Side-chain edits in a nanobody designed against a Pedobacter hemerythrin-like protein

The starting design was a 113-residue nanobody set against the helices of a hemerythrin-like domain-containing protein from Pedobacter. Structures and outcomes alike were computed predictions, with no laboratory measurement behind them.

Target sequence: MTTTIEDNALHTELQELYLITKQWSADLKFISDETDILKKLTHQPLEPEIKEKHAVLFNTLEQQHSKLKLQVVHLLKKLAPLTYEPIKEIKLSLIEEHQLLKREMEEIMLAFHATKNKLLTHIPGK

Starting design: QVQLQESGGGLVQPGGSLRLSCAASGTNFRYLVLGWYRQAPGKERELVASISSADITNYAESVEGRFTISRDNVKNTLYLQMNSLKPEDTAMYYCRDFYEDSWGQGTQVTVSS

The two are predicted to dock like this:
Amino acid sequence: MTTTIEDNALHTELQELYLITKQWSADLKFISDETDILKKLTHQPLEPEIKEKHAVLFNTLEQQHSKLKLQVVHLLKKLAPLTYEPIKEIKLSLIEEHQLLKREMEEIMLAFHATKNKLLTHIPGK
Amino acid sequence: QVQLQESGGGLVQPGGSLRLSCAASGTNFRYLVLGWYRQAPGKERELVASISSADITNYAESVEGRFTISRDNVKNTLYLQMNSLKPEDTAMYYCRDFYEDSWGQGTQVTVSS
């Protein structure tokens, strides 16, 4: 009786971690799609220093994105089977990994918005 | 507004090392995308290295493996560790903040026998 209630609570917690992590995958796709749009909007002849600024900002954002996408995919692969299988506990290392990725997702969202704002200041009429 | 001030330049023999520092003030240093540029006499400024707020680094091919960019968010300071210096590295070195388009005044690095 008590074990059955605890098993349901553990699966609920794992399902929430899994769904949050899936949302991060969607957020990363949003960032990627929006970055592609920004590249098109800013693709024009530019003075060398502005062109280099754009390249640095896009390159660093895209490298951060690629690294984080791999980490999110790896966490999804760890979490998915745990939502279906009997479990006895949620490992602390899994919780710590999820918390680290949460902070990194918040950071890439801030970096994306800062980059978008700076790039749009060079578009005529903006 | 970010204000940047470079230091640590000097005269050094080929094969030697220097560490440049760039002190930043005036804003949220932690969020900046920062870089080092250099300008040799008669040449245009060139990007040497960059570092993002997430510690993503990139280097020019001419310095890769010899130079290391890093940041200290507690001291609000950007660093460039330069090893195995060559005469071709002689230049005025500038730090840059890519978000506010701020530059420092530069510090001279001279590599000669």

Numbering is sequential along each chain and follows no antibody scheme. In CDR1, R30 formed a salt bridge with target E107, while Y31 and V33 rested on target L110 and L57, respectively. CDR2 lay along target T60, Q63 and Q64, and framework residues Y37 and L47 met target E52. CDR3 spanned target K53, V56, L57, A114, T115 and K118.

(1) The edit S52→G removed a CDR2 side chain that rested on target T60. Its predicted effect on binding was favorable, and it was kept. Glycine only grazed that threonine and several other contacts lapsed, but binder S53 gained a hydrogen bond to target Q64, perhaps because the loop had more room to settle.

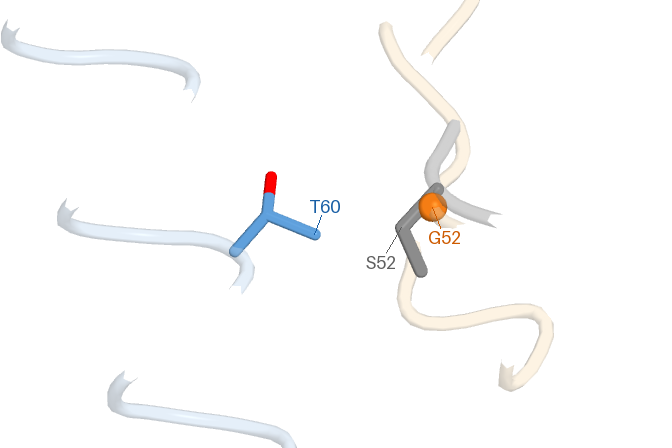
S52→G beside target T60, with the old side chain in gray, the new residue in orange and the target in blue. The close-ups each come from a single predicted structure, whose polar contacts are dashed; only those that persist from model to model count as bonds in the text.

(2) G52→V placed a branched side chain where glycine scarcely reached target T60. The variant was predicted to lose affinity and was dropped. Valine restored that packing and binder D55 paired with target K67, but binder S53 and A54 both lost target Q64, suggesting that bulk displaced the loop.

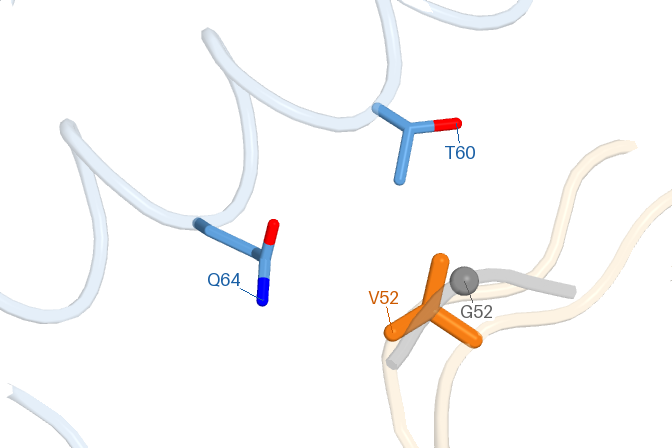
G52→V with target T60 and Q64.

(3) R30→N/F98→D replaced the arginine paired with target E107 and the CDR3 ring covering target K53, V56 and L57. The model suggested that affinity was far lower than before, and the pair was discarded. No reliable pose emerged. Losing a salt bridge or putting charge on a nonpolar patch could each have been responsible.

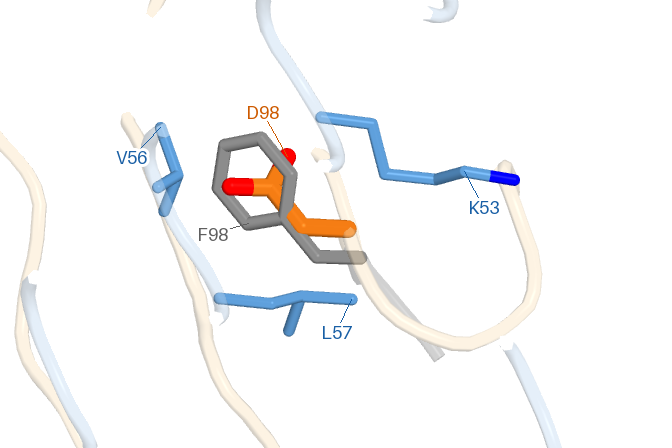
F98→D laid onto the earlier design's pose, with target K53, V56 and L57.

(4) A54→G/Y99→L changed a CDR2 alanine lying on target Q64 and a CDR3 tyrosine that contacted target L57 and A114 and hydrogen-bonded to T115. In this binder, the pair was predicted to boost binding, and both edits were carried forward. Glycine made only glancing contacts, while leucine gave up target T115 but retained the other packing and a backbone hydrogen bond to target K118. The contacts did not explain the gain, and neither edit could be credited alone.

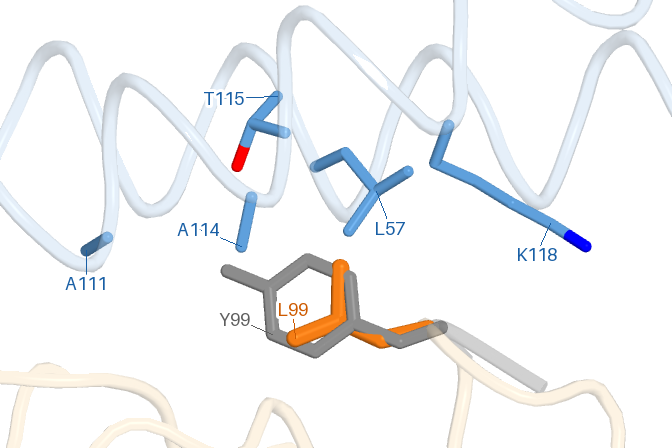
Y99→L among target L57, A114, T115 and K118.

(5) I56→L reshaped a CDR2 side chain lying across target T60, Q63 and Q64. According to the model, it likely diminished binding, so isoleucine stayed. Leucine held both glutamines but lost the threonine, which branching nearer the backbone may have reached more easily.

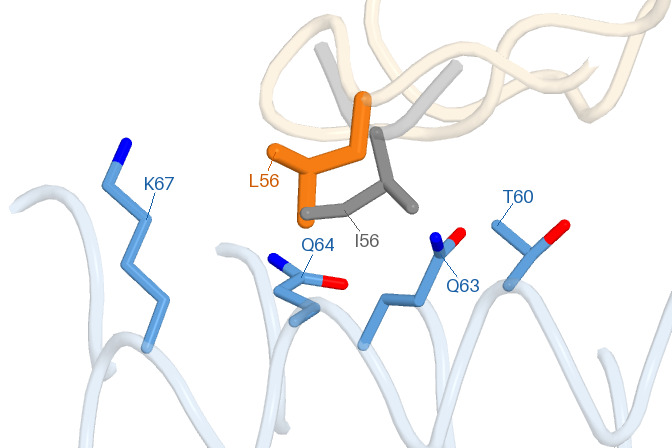
I56→L with target T60, Q63, Q64 and K67.

(6) S50→R lengthened a CDR2 residue that just brushed target V56. The computed effect on binding was strongly unfavorable, and serine was retained. The nanobody adopted a different pose, with arginine pairing with target D27 and lying against target F30 and M109. The original site probably could not accommodate so long and charged a residue.

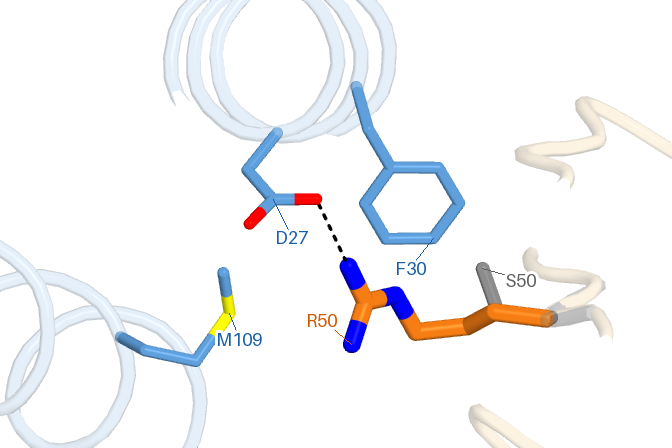
S50→R with target D27, F30 and M109, the old binder laid onto the new pose.

(7) G52→S returned the original serine in place of the glycine skimming target T60. The variant was predicted to lose much affinity and was set aside. Serine again pressed on the threonine while binder I56 lost contact with it, as though the two competed for space.

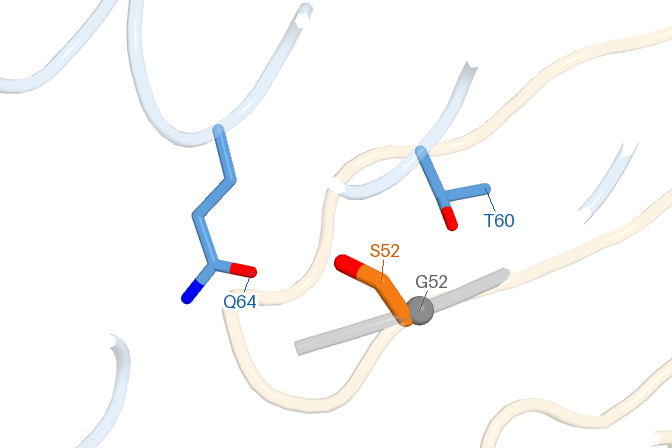
G52→S beside target T60 and Q64.

(8) S53→D/G54→W replaced the serine bonded to target Q64 and the glycine close to target Q64, K67 and E107. The model put affinity far lower than before, and neither edit was kept. The binder could not be placed with confidence; crowding by tryptophan and repulsion between aspartate and target E107 were both plausible causes.

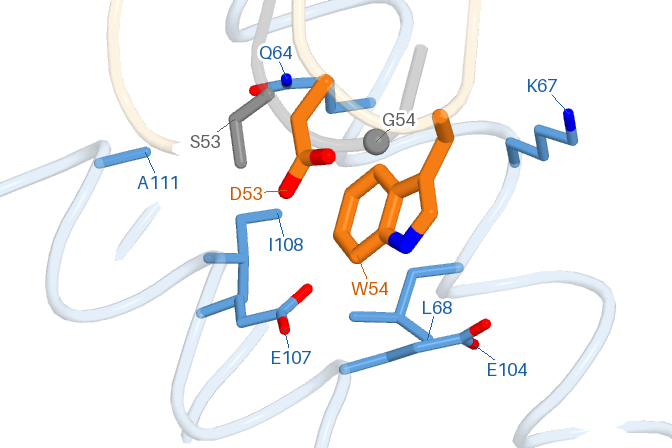
S53→D/G54→W with target residues including Q64, K67, E104 and E107.

(9) Y31→L/R96→Y changed a CDR1 tyrosine, by then only grazing target L110, and a CDR3 arginine near the like-charged target K53. The pair boosted predicted binding and gave the best design so far. Leucine settled on target L110, tyrosine packed against and hydrogen-bonded to target K53, and binder L99 gained packing on target K118. Better fit and relief of repulsion may together have outweighed the losses, which included the salt bridge from binder D101 to target K53.

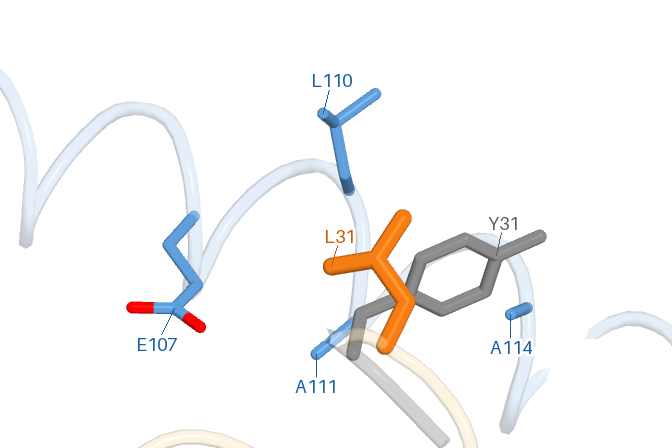
Y31→L among target E107, L110, A111 and A114.

(10) S50→M/Y96→Q altered the serine near target V56 and the tyrosine engaging target K53. From what the model indicated, binding was likely much diminished, and the variant was rejected. With no dependable pose, crowding by methionine could not be distinguished from loss of the ring.

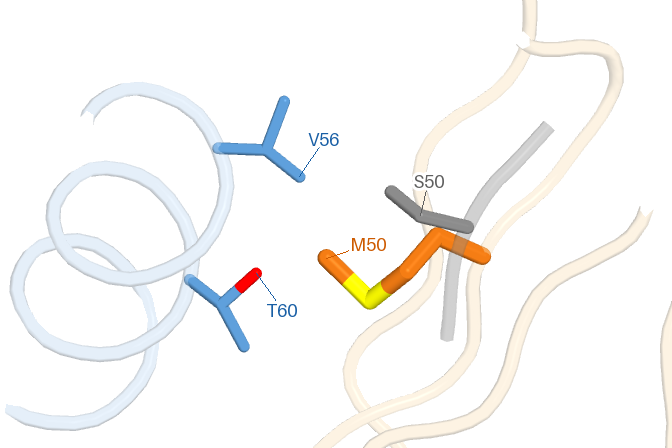
S50→M with target V56 and T60.

(11) I56→A/L99→Y shortened the isoleucine on target T60, Q63 and Q64 and replaced the leucine on target A114 and K118. The predicted effect on binding was roughly null, so the best design so far stood. Alanine lost target Q64, whereas tyrosine added target L57 and a hydrogen bond to T115. A loss and a gain may have cancelled.

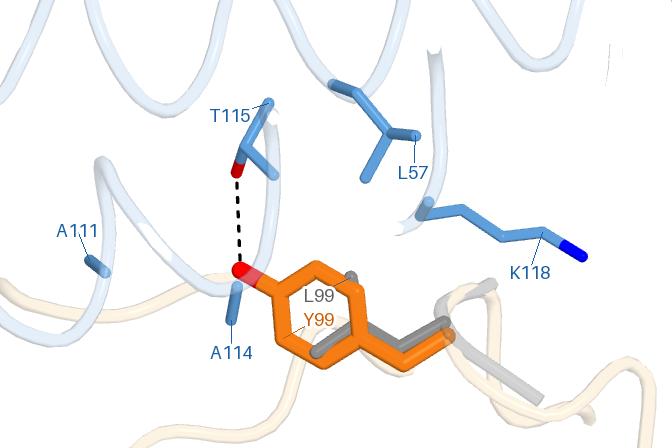
L99→Y among target L57, A114, T115 and K118.

(12) S53→R replaced the CDR2 serine that hydrogen-bonded to target Q64. The variant was expected to lose affinity and was not kept. Arginine lay against target Q64 and A111 without that bond, and binder R45 paired with target E49 but approached the like-charged target K53. Added packing apparently did not make up for the short polar contact.

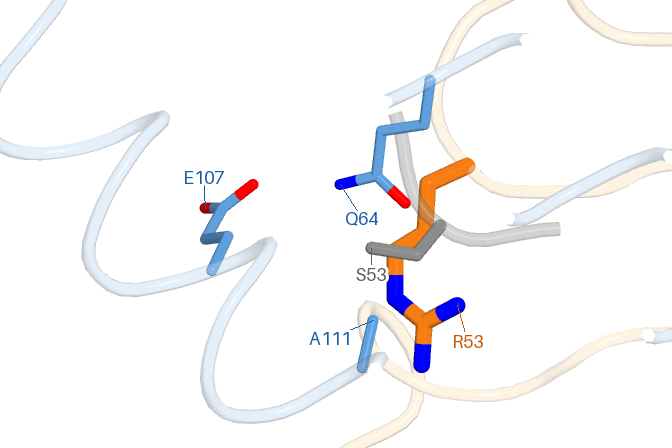
S53→R with target Q64, E107 and A111.

(13) Y96→L exchanged the ring bonded to target K53 for an aliphatic side chain. The model left affinity about where it was, and tyrosine stayed. Leucine packed against the lysine without a hydrogen bond, and binder D101 regained its salt bridge there. Uncharged packing may therefore have mattered more than the hydroxyl.

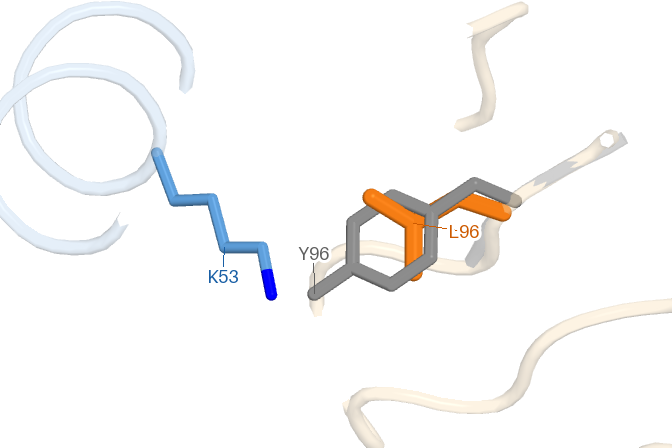
Y96→L beside target K53.

(14) F98→V shrank the CDR3 residue covering target K53, V56 and L57. In this binder, the edit reduced predicted binding and was dropped. Valine no longer reached target V56, and binder Y37 lost its hydrogen bond to target E52. The ring's breadth seemed necessary to cover the patch.

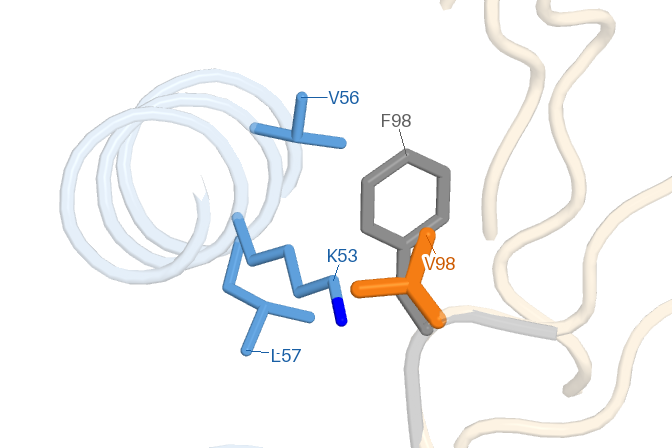
F98→V with target K53, V56 and L57.

(15) L99→W enlarged the CDR3 residue resting on target A114 and K118. By the model's account, it likely diminished binding, and leucine was retained. Tryptophan kept both partners and added target L57 and T115, so the contacts did not explain the decline.

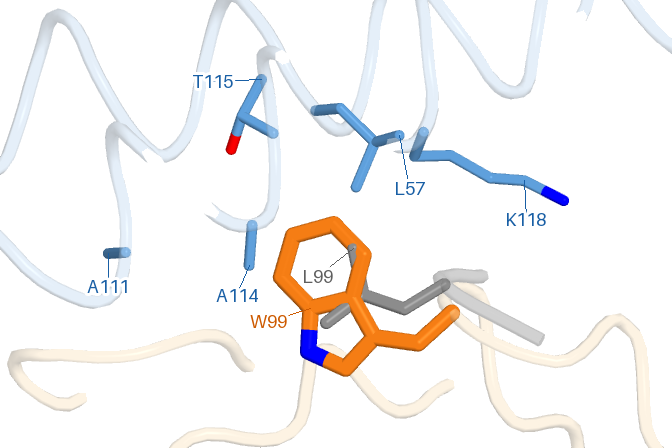
L99→W among target L57, A114, T115 and K118.

(16) I56→D/T57→M changed the isoleucine across target T60, Q63 and Q64 and a neighbor that scarcely met target Q63. The computed effect on binding was unfavorable, and the pair was discarded. Aspartate hydrogen-bonded to target T60 but lost Q64, while methionine found no stable partner. Partly burying a charge may have cost more than the bond returned.

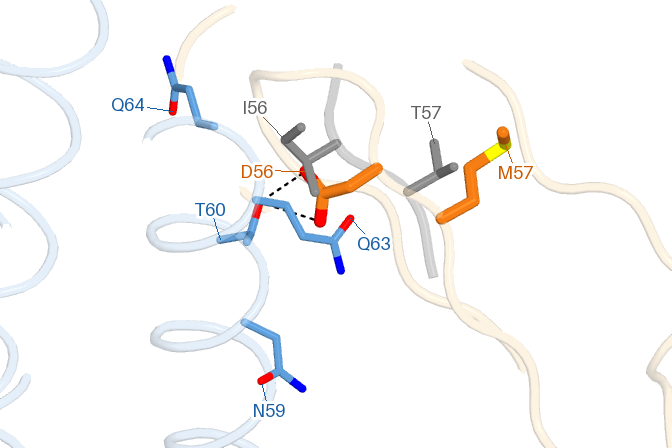
I56→D/T57→M with target N59, T60, Q63 and Q64.

(17) S50→W/G54→N enlarged two CDR2 residues in light contact, the first with target V56 and the second with target Q64, K67 and E107. The variant was predicted to lose affinity and was set aside. Tryptophan packed against target V56 and asparagine against target Q64, but binder I56 lost target T60 and Q64. The extra bulk probably lifted it away.

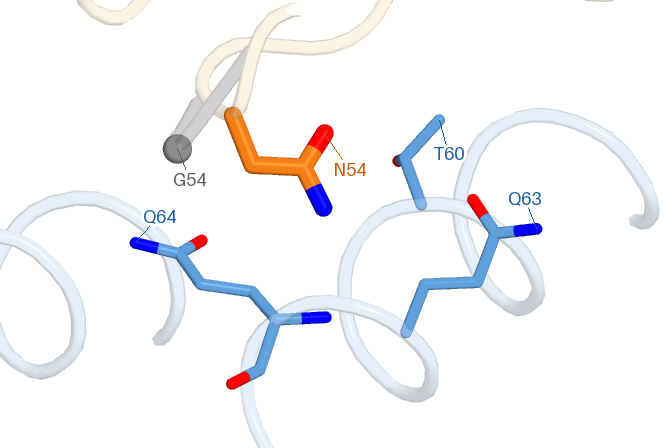
G54→N beside target T60, Q63 and Q64.

(18) R30→V/S53→R replaced the salt-bridge partner of target E107 and the hydrogen-bond partner of target Q64. The model suggested far lower affinity than before, and neither edit was kept. Valine hardly reached the glutamate, while arginine again lay on target Q64 and A111. Because S53→R alone had cost less, the further decline pointed to the missing salt bridge.

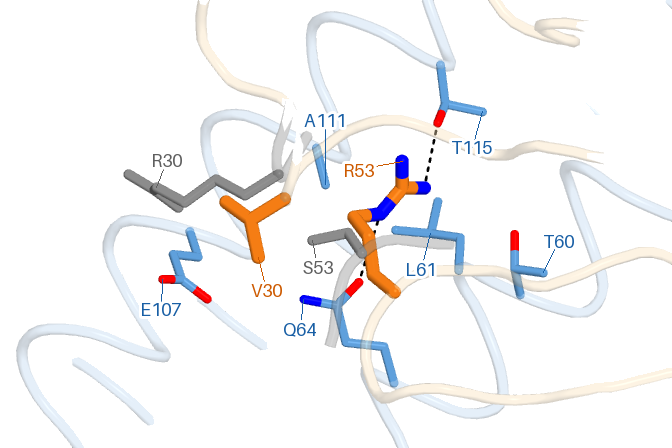
R30→V/S53→R with target residues including Q64, E107 and A111.

(19) G52→I/G54→K gave side chains to the glycines bordering target T60 and Q64, respectively. The pair greatly reduced modelled binding and was rejected. Isoleucine touched both target residues and lysine made no lasting contact, while binder S53 lost its bond to target Q64 and binder I56 lost target T60. This resembled the earlier apparent crowding at position 52, although lysine may have contributed.

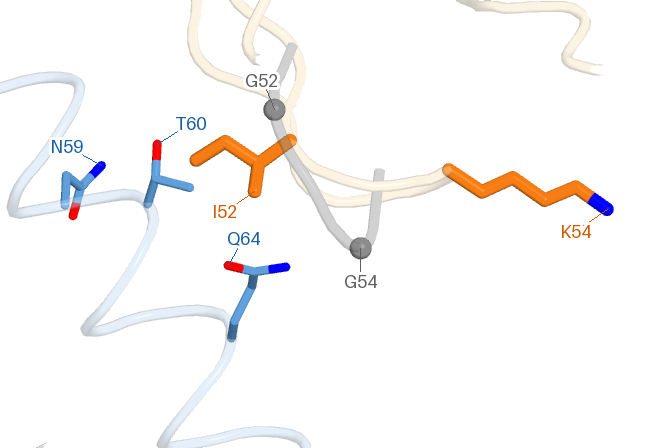
G52→I/G54→K with target N59, T60 and Q64.

The best design overall was variant 9, which carried Y31→L/S52→G/A54→G/R96→Y/Y99→L. It was predicted to bind far better than the starting design, and its interface was modelled with confidence.

Final sequence: QVQLQESGGGLVQPGGSLRLSCAASGTNFRLLVLGWYRQAPGKERELVASIGSGDITNYAESVEGRFTISRDNVKNTLYLQMNSLKPEDTAMYYCYDFLEDSWGQGTQVTVSS

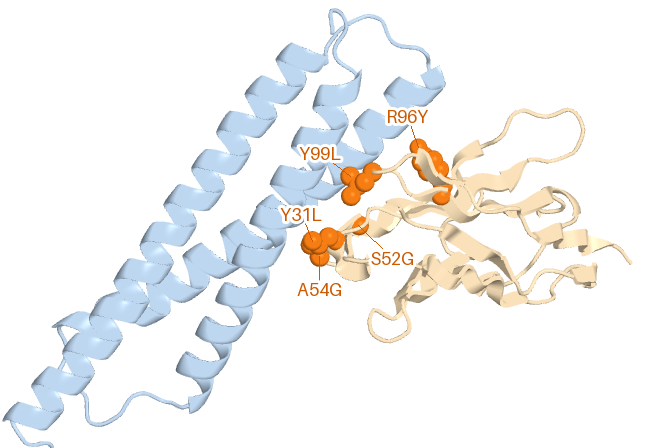
The final complex, with the target in pale blue, the binder in pale orange and side chains that differ from the start as orange spheres.

Against this target, the predictions favored a nonpolar core with polar contacts around it. Binder F98 supplied a broad ring over target K53, V56 and L57, and I56 a branched side chain across target T60, Q63 and Q64. Leucines at binder positions 31 and 99 met target L110 and A114, although each arrived with another edit. Binder position 30 favored a positive charge facing target E107, position 53 a small hydrogen-bonding residue facing target Q64, and position 96 uncharged packing against target K53. Binder V33, Y37, L47, N58 and D101 also made contacts but were never varied.

The predictions further favored a compact CDR2, with glycine at 52 and, on less direct evidence, small residues at 50 and 54. They weighed against adding bulk there, removing R30, shrinking F98 or placing tryptophan at 99, even where a larger residue touched more of the target.